# Minibinder design against PBS lyase

The target is a bacterial PBS lyase.

Target sequence: MGLILFPAYRESEKPRCPFCGQPFGRPPEIKPKYEGDFYKWVCPCGAVGAYDTTGHNLGDALMEAIAFAYDDDWEKALAMEADKDYEIKYLDSYHAGDHRVLGGKTYKSGLGAFVFVKLKNLKFLH

Starting binder: QKELDKEAKKFIRENPDLFKKYEKKFEEILKKNEEYISERDFKNALKRAIRKIALHLLKKKKKKQ

Backbone model:
């Protein structure tokens, strides 16, 4: 018997940055003309968010978010290390029509997802 | 833009050791995130990331000229 997952009585919630908890507004539904271009923004906490409208291109969205966090300097971004220089978090099961995130990892066809990248603070270098 | 894409493909072909190194780095990042990235998305993301870094390097080279 599957357990799980239910949030079925559950609840969708308004999406929030997974680093700081601040809500963020409905992203535009921009479809890349040649693939690989995802809507991105900067949360007030400094995290970069990237929106994958289908949830099936999160690898591409992740790479663009990392590069965006380093000002689109792809060479610099690739010199950095995850968990050492930046952290990655996800929101999946995003229902764009309602601007809500479904709980758990219960997927429905056509749901979007977000990836967030936040650079680690370098305070003790100074 | 079409000419830059052709040039990027040529640059990748002419510098296989450099782009194999970048490919390995991209693979490491994607593998750490396998829970969220399908096998198909993994392959596509890798391919597109290699094109992005190639294009970035070409644009950087042209700005120095």
């Amino acid at each position: 018997m599957g357990l799980i997952l239910f949030p079925a009585y559950r609840e969708s919630e308004k999406p929030r940055c997974p680093f700081c908890g601040q809500p963020f507004g409905r992203p535009p539904e921009i479809k890349p003309k040649y693939e690989g271009d995802f809507y991105k923004w900067v949360c007030p906490c400094g995290a970069v968010g990237a929106y994958d409208t289908t949830g099936h291109n999160l690898g591409d969205a992740l790479m663009e978010a990392i590069a965006f966090a380093y000002d689109d300097d792809w060479e610099k971004a690739l010199a950095m290390e995850a968990d050492k220089d930046y952290e990655i978090k996800y929101l999946d099961s995003y229902h764009a029509g309602d601007h809500r995130v479904l709980g758990g990892k219960t997927y429905k066809s056509g749901l979007g997802a977000f990836v967030f990248v936040k650079l680690k603070n370098l305070k003790f270098l100074h | 833009q079409k000419e830059l894409d052709k040039e990027a493909k040529k640059f990748i072909r002419e510098n296989p050791d450099l782009f194999k190194k970048y490919e390995k780095k991209f693979e490491e990042i994607l593998k750490k995130n396998e829970e969220y990235i399908s096998e198909r998305d993994f392959k596509n993301a890798l391919k597109r990331a290699i094109r992005k870094i190639a294009l970035h390097l070409l644009k950087k080279k042209k700005k120095k000229q």

The structures and effects on binding described here come from computational prediction, so they are plausible estimates rather than measurements.

## Helix 2 and the surface around target Met63

L30A+E35I is predicted to diminish binding sharply. In the parent, the starting design, binder Leu30 rests against target Gly59 and Met63, and binder Glu35 forms a salt bridge with target Lys105. Neither replacement keeps a steady contact, and binder Phe26 leaves target Trp74 and Leu78. Alanine is probably too short to cover this hydrophobic surface.

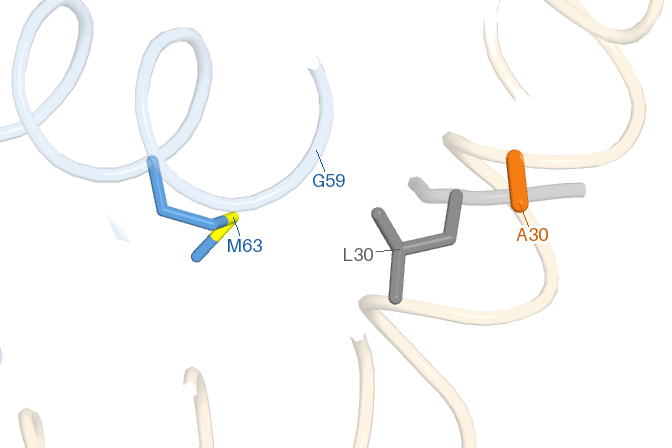
L30A beside target Gly59 and Met63, with the old side chain gray, the new one orange and target residues blue. Only one of the repeated predictions is pictured each time, with dashes for its possible hydrogen bonds; some don't hold up in repeat predictions, and the text doesn't count them.

Y22F+I37V ranks lower than the parent. Binder Phe22 still meets target Leu78, and Val37 still meets target Gly59. However, binder Leu30 loses Gly59 and Tyr36 loses target Lys105, so these conservative substitutions may subtly disturb their neighbors.

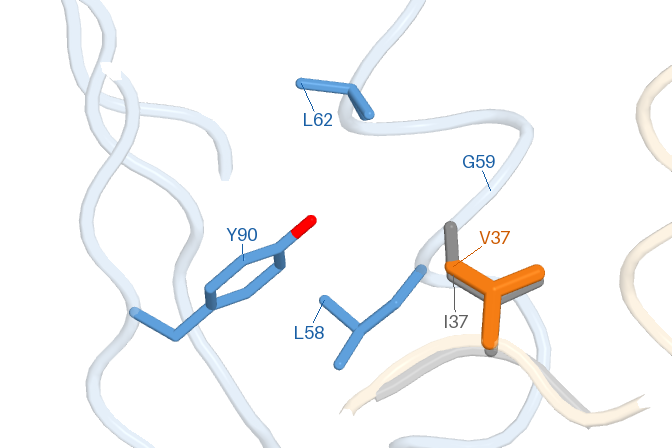
I37V with target Leu58, Gly59, Leu62 and Tyr90.

With L30H+I37F+A45Y+R48H, predicted affinity decreases steeply. Binder Phe37 adds contacts with target Leu58 and Leu62, and Tyr45 reaches target Met63. His30, though, makes no stable contact, and His48 lacks the arginine's salt bridge to target Asp60. The added aromatic bulk apparently cannot compensate.

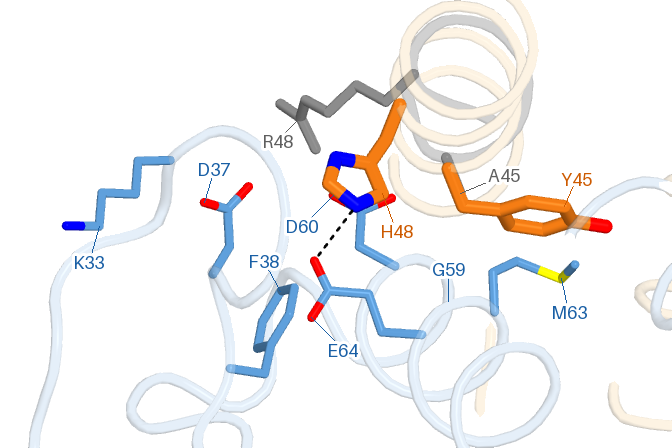
R48H and A45Y near target Gly59, Asp60, Met63 and Glu64.

K25Y+E35P+D41R+K60S ranks far lower, and the binder shifts on the target. Binder Tyr25 trades a hydrogen bond to the backbone of target Met80 for one to target Tyr86, while Arg41 stays against target His56. Pro35 and Ser60 give up salt bridges to target Lys105 and Glu75, respectively. Proline may also distort helix 2.

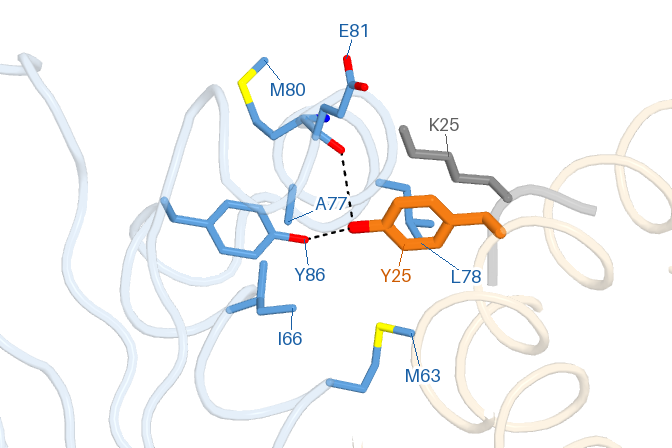
K25Y among target Met63, Leu78, Met80 and Tyr86.

I29F+D41Q+A45K+H56V is predicted to diminish binding greatly, and no reliable binding mode emerges. In the parent, binder Ile29 touches target Met63 and Ile66, Ala45 lies close against target Gly59 and Asp60, and binder His56 hydrogen-bonds to target Asp73. Crowding at 29 or 45 is plausible, but there are no trustworthy new contacts to judge by.

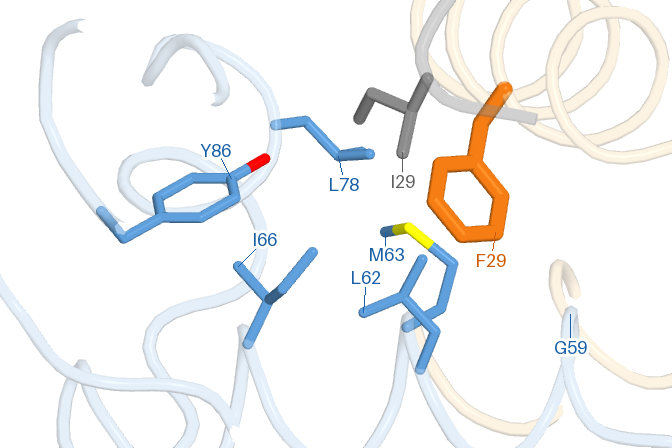
I29F with target Leu62, Met63, Ile66 and Leu78.

## Helix 3 and the target's acidic residues

Predicted affinity decreases markedly for L30G+E35P+A45S+R48V. Binder Ser45 gains hydrogen bonding to target Asp60, but Val48 cannot pair with that residue's charge. Binder Gly30 and Pro35 lose their hold on the target, and both residue types tend to destabilize helices.

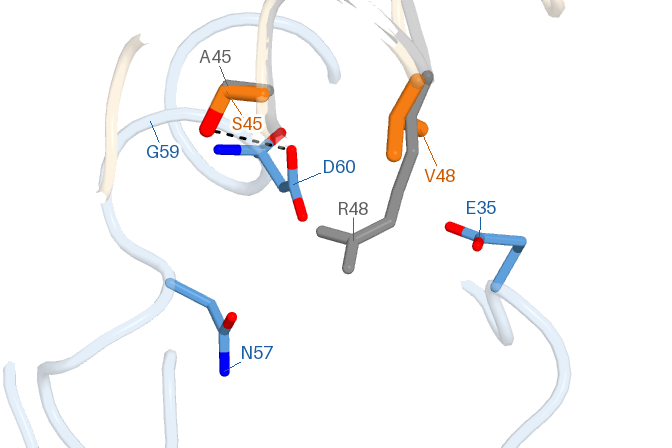
A45S and R48V beside target Asn57, Gly59 and Asp60.

Y36E+K60Y ranks below the parent. Binder Glu36 keeps the contact with target Tyr90 but loses target Lys105 and brings a negative charge close to target Asp92. Binder Tyr60 gives up the salt bridge to target Glu75. Both changes seem poorly matched to their acidic surroundings.

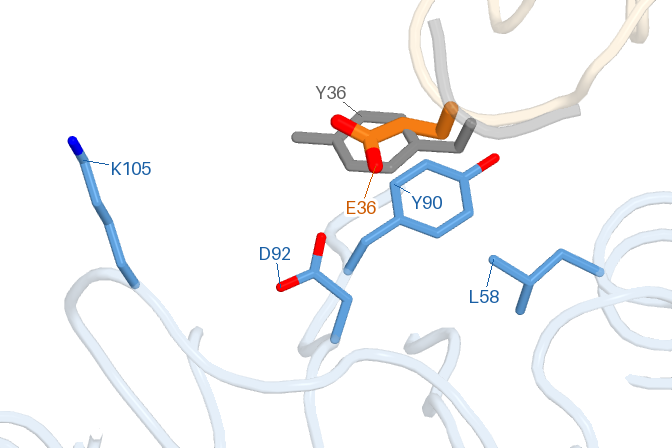
Y36E with target Tyr90, Asp92 and Lys105.

Y36E+R48K+A49I+L57F brings a large decrease in predicted affinity. Binder Lys48 preserves the salt bridge to target Asp60, Phe57 remains on target Glu75, and Ile49 presses on target Met63 and Trp74, which alanine only grazes. Yet binder Glu36 has no steady partner, and Phe26 and Leu30 lose hydrophobic contacts. The larger residue at 49 may be displacing them.

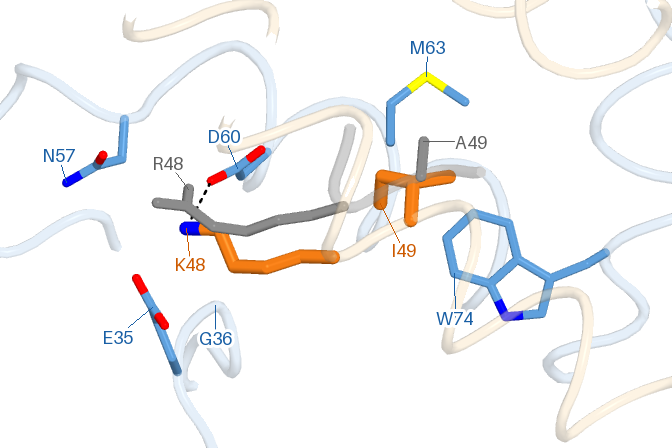
R48K and A49I near target Asp60, Met63 and Trp74.

A45G+K52Q ranks much lower. Binder Gly45 only brushes the target Gly59 and Asp60 surface that alanine covers. Gln52 still lies against target Trp74 but, being neutral, forfeits the lysine's salt bridges to target Asp37 and Glu64. Either loss could contribute.

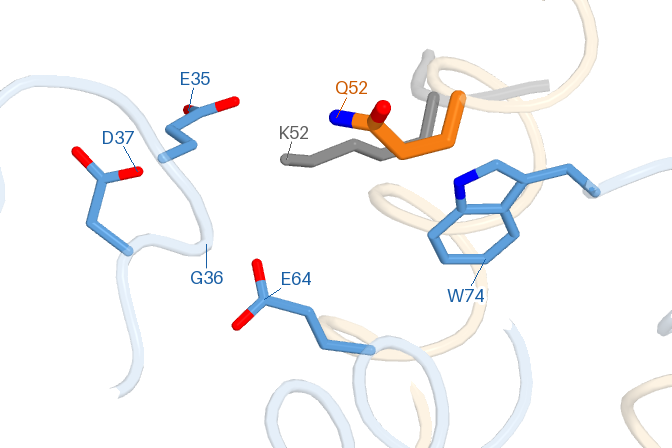
K52Q with target Asp37, Glu64 and Trp74.

R48M+L57Y is predicted to diminish binding. Binder Met48 touches target Asp60 without the salt bridge, while Tyr57 adds a hydrogen bond to target Glu75. That gain appears too small to offset the missing charge pair and binder Tyr36's separation from target Lys105.

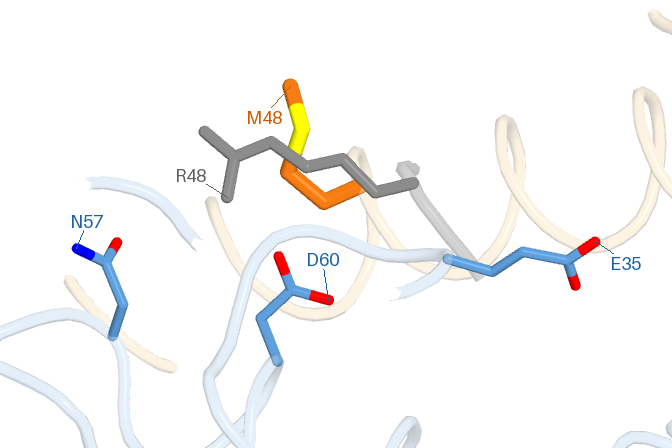
R48M beside target Glu35, Asn57 and Asp60.

## The rim near target Leu78 and Glu75

K25R+D41V+H56R+L57E ranks far below the parent, with no dependable placement on the target. The substitutions alter residues that touch target Leu78, His56, Asp73 and Glu75, respectively. Binder Glu57 could repel target Glu75, though no reliable structure supports that guess.

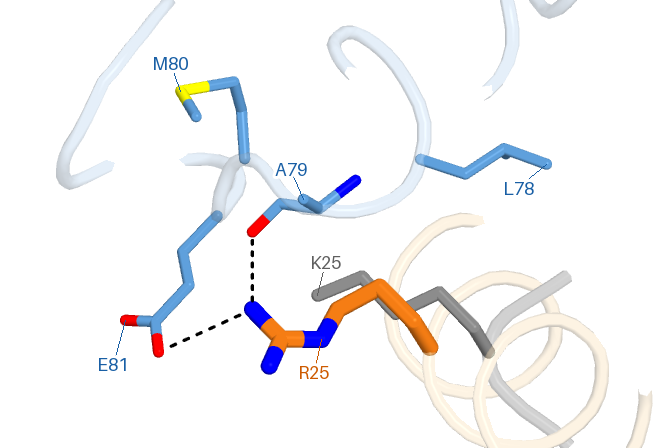
K25R near target Leu78, Ala79, Met80 and Glu81.

For K25Y+N33D, predicted affinity decreases substantially. Binder Tyr25 again hydrogen-bonds to target Tyr86 instead of the Met80 backbone. Asp33 keeps the asparagine's hydrogen bond to target Tyr90 but loses target Leu62, perhaps because a charge suits that nonpolar neighbor poorly. Binder Ile29 and Leu30 also lose contacts.

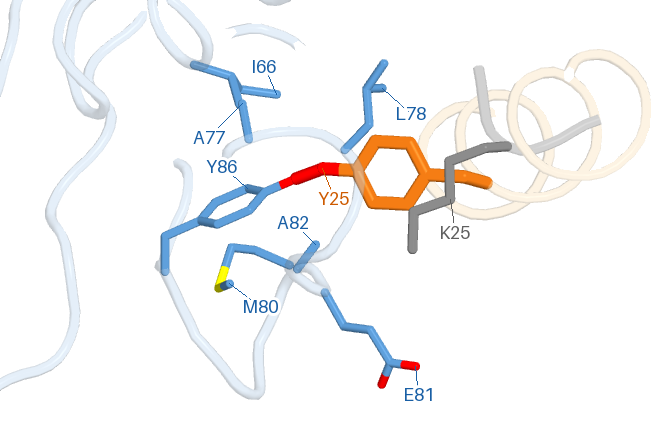
K25Y with target Leu78, Met80 and Tyr86.

A45K+L57Y is predicted to diminish binding strongly. Binder Tyr57 stays on target Glu75, but Lys45 only skims target Asn57 and Asp60 and forms no salt bridge. Binder Phe26, Leu30 and Lys32 lose contacts too. The long lysine probably fits badly where the helices approach closely.

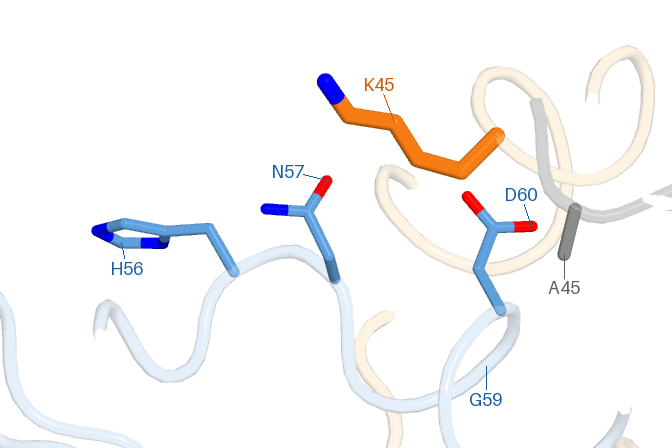
A45K beside target Asn57, Gly59 and Asp60.

## Around target Asp92, Glu64 and Trp74

Y36R+R48Y is predicted to boost binding and becomes the parent. Binder Arg36 keeps target Tyr90 and exchanges the Lys105 contacts for a salt bridge to target Asp92, the residue that faced a like charge in Y36E. Binder Tyr48 gives up the salt bridge to target Asp60 but spreads across target Gly36, Asp60 and Glu64, hydrogen-bonding to the last. That reach may distinguish it from the earlier replacements at 48, although neither substitution is tested alone.

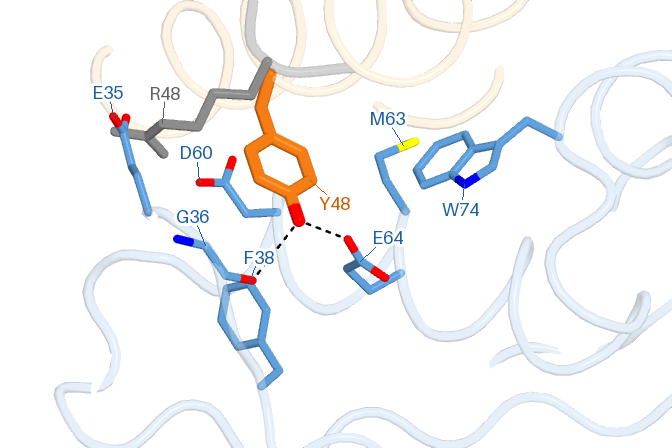
R48Y among target Gly36, Phe38, Asp60 and Glu64.

Q1K+Y22E+K25Y+D41H ranks far lower than this new parent and yields no credible complex. Binder Gln1 has little contact to lose, whereas Tyr22 and Lys25 both cover target Leu78, and Asp41 touches target His56. Glutamate at 22 may be unsuitable against leucine, but the cause remains unresolved.

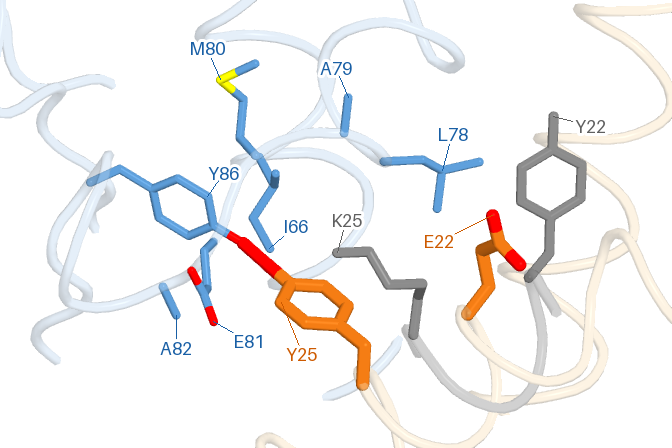
K25Y and Y22E near target Leu78, Met80 and Tyr86.

With A49Y+R51S, predicted affinity decreases. Binder Tyr49 extends beyond target Met63 to Trp74 and hydrogen-bonds to target Glu64, while Ser51 loses the arginine's contact with target Tyr34. The binder shifts, with Lys32 leaving target Ala82 and Asp83, and Asn33 leaving target Leu62. As with A49I, extra bulk may come at the expense of contacts elsewhere.

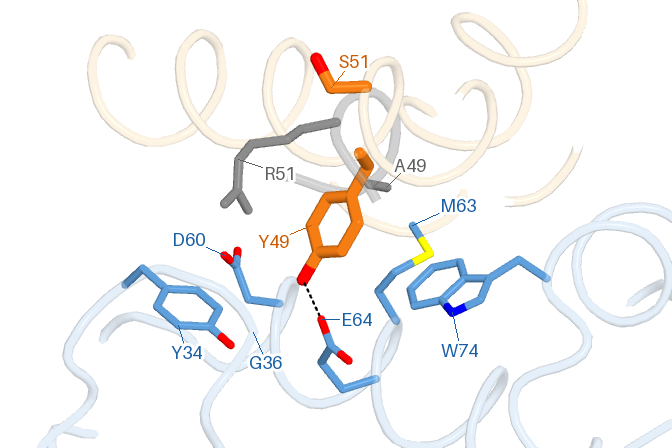
A49Y and R51S with target Tyr34, Met63, Glu64 and Trp74.

I37L+D41E+N44D+H56Y ranks higher and replaces the parent. Binder Leu37 covers target Leu58 as well as Gly59. Glu41, longer than aspartate, reaches a salt bridge with target Lys108 and a hydrogen bond to the Leu58 backbone, despite approaching acidic target Asp52. Binder Tyr56 retains the histidine's contacts with target Asp73 and Trp74 and adds Glu75, while Asp44, like the asparagine, hardly meets the target. Together the gains seem to outweigh the lost salt bridge between binder Lys32 and target Asp83.

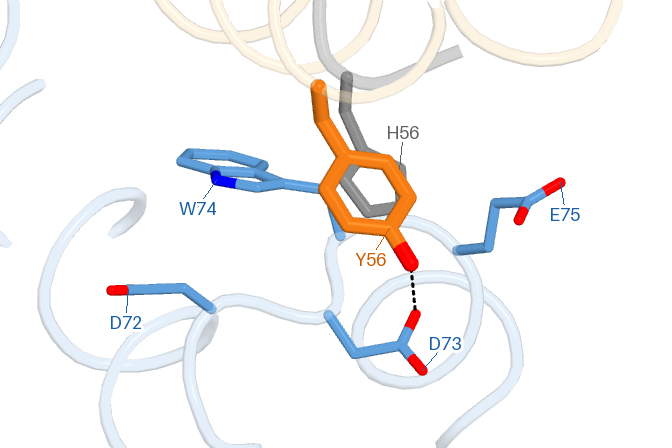
H56Y with target Asp72, Asp73, Trp74 and Glu75.

## The interface as a whole

The best design carries Y36R+I37L+D41E+N44D+R48Y+H56Y. It ranks above the starting design, and its interface is predicted with confidence.

Final binder: QKELDKEAKKFIRENPDLFKKYEKKFEEILKKNEERLSEREFKDALKYAIRKIALYLLKKKKKKQ

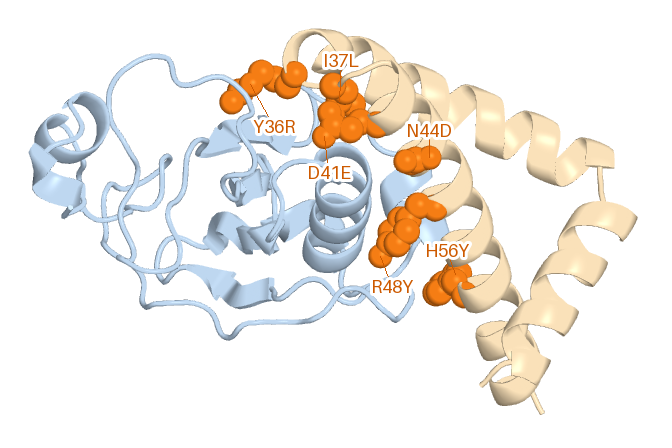
The final complex, with the target pale blue, the binder pale orange and side chains that differ from the start as orange spheres.

The predictions favor a hydrophobic center, with binder Phe26, Ile29, Leu30 and Ile53 covering the patch formed by target Met63, Trp74 and Leu78, and binder Leu37 on target Leu58 and Gly59. Alanine appears to suit the close approaches at binder positions 45 and 49.

Around that center, they favor complementary charges: binder Arg36 with target Asp92, Glu41 with target Lys108, Lys52 with target Glu64, and Lys60 with target Glu75. Tyrosines at binder positions 48 and 56 combine broad packing with hydrogen bonds to target Glu64 and Asp73, and binder Asn33 offers a neutral partner for target Tyr90.

Because every candidate combines substitutions, individual preferences remain inferences. The predictions argue against shrinking binder Leu30, enlarging Ala45 or Ala49, placing tyrosine at 25 or an acid at 36, removing the lysines at 52 and 60, and putting proline or glycine into the binding helices.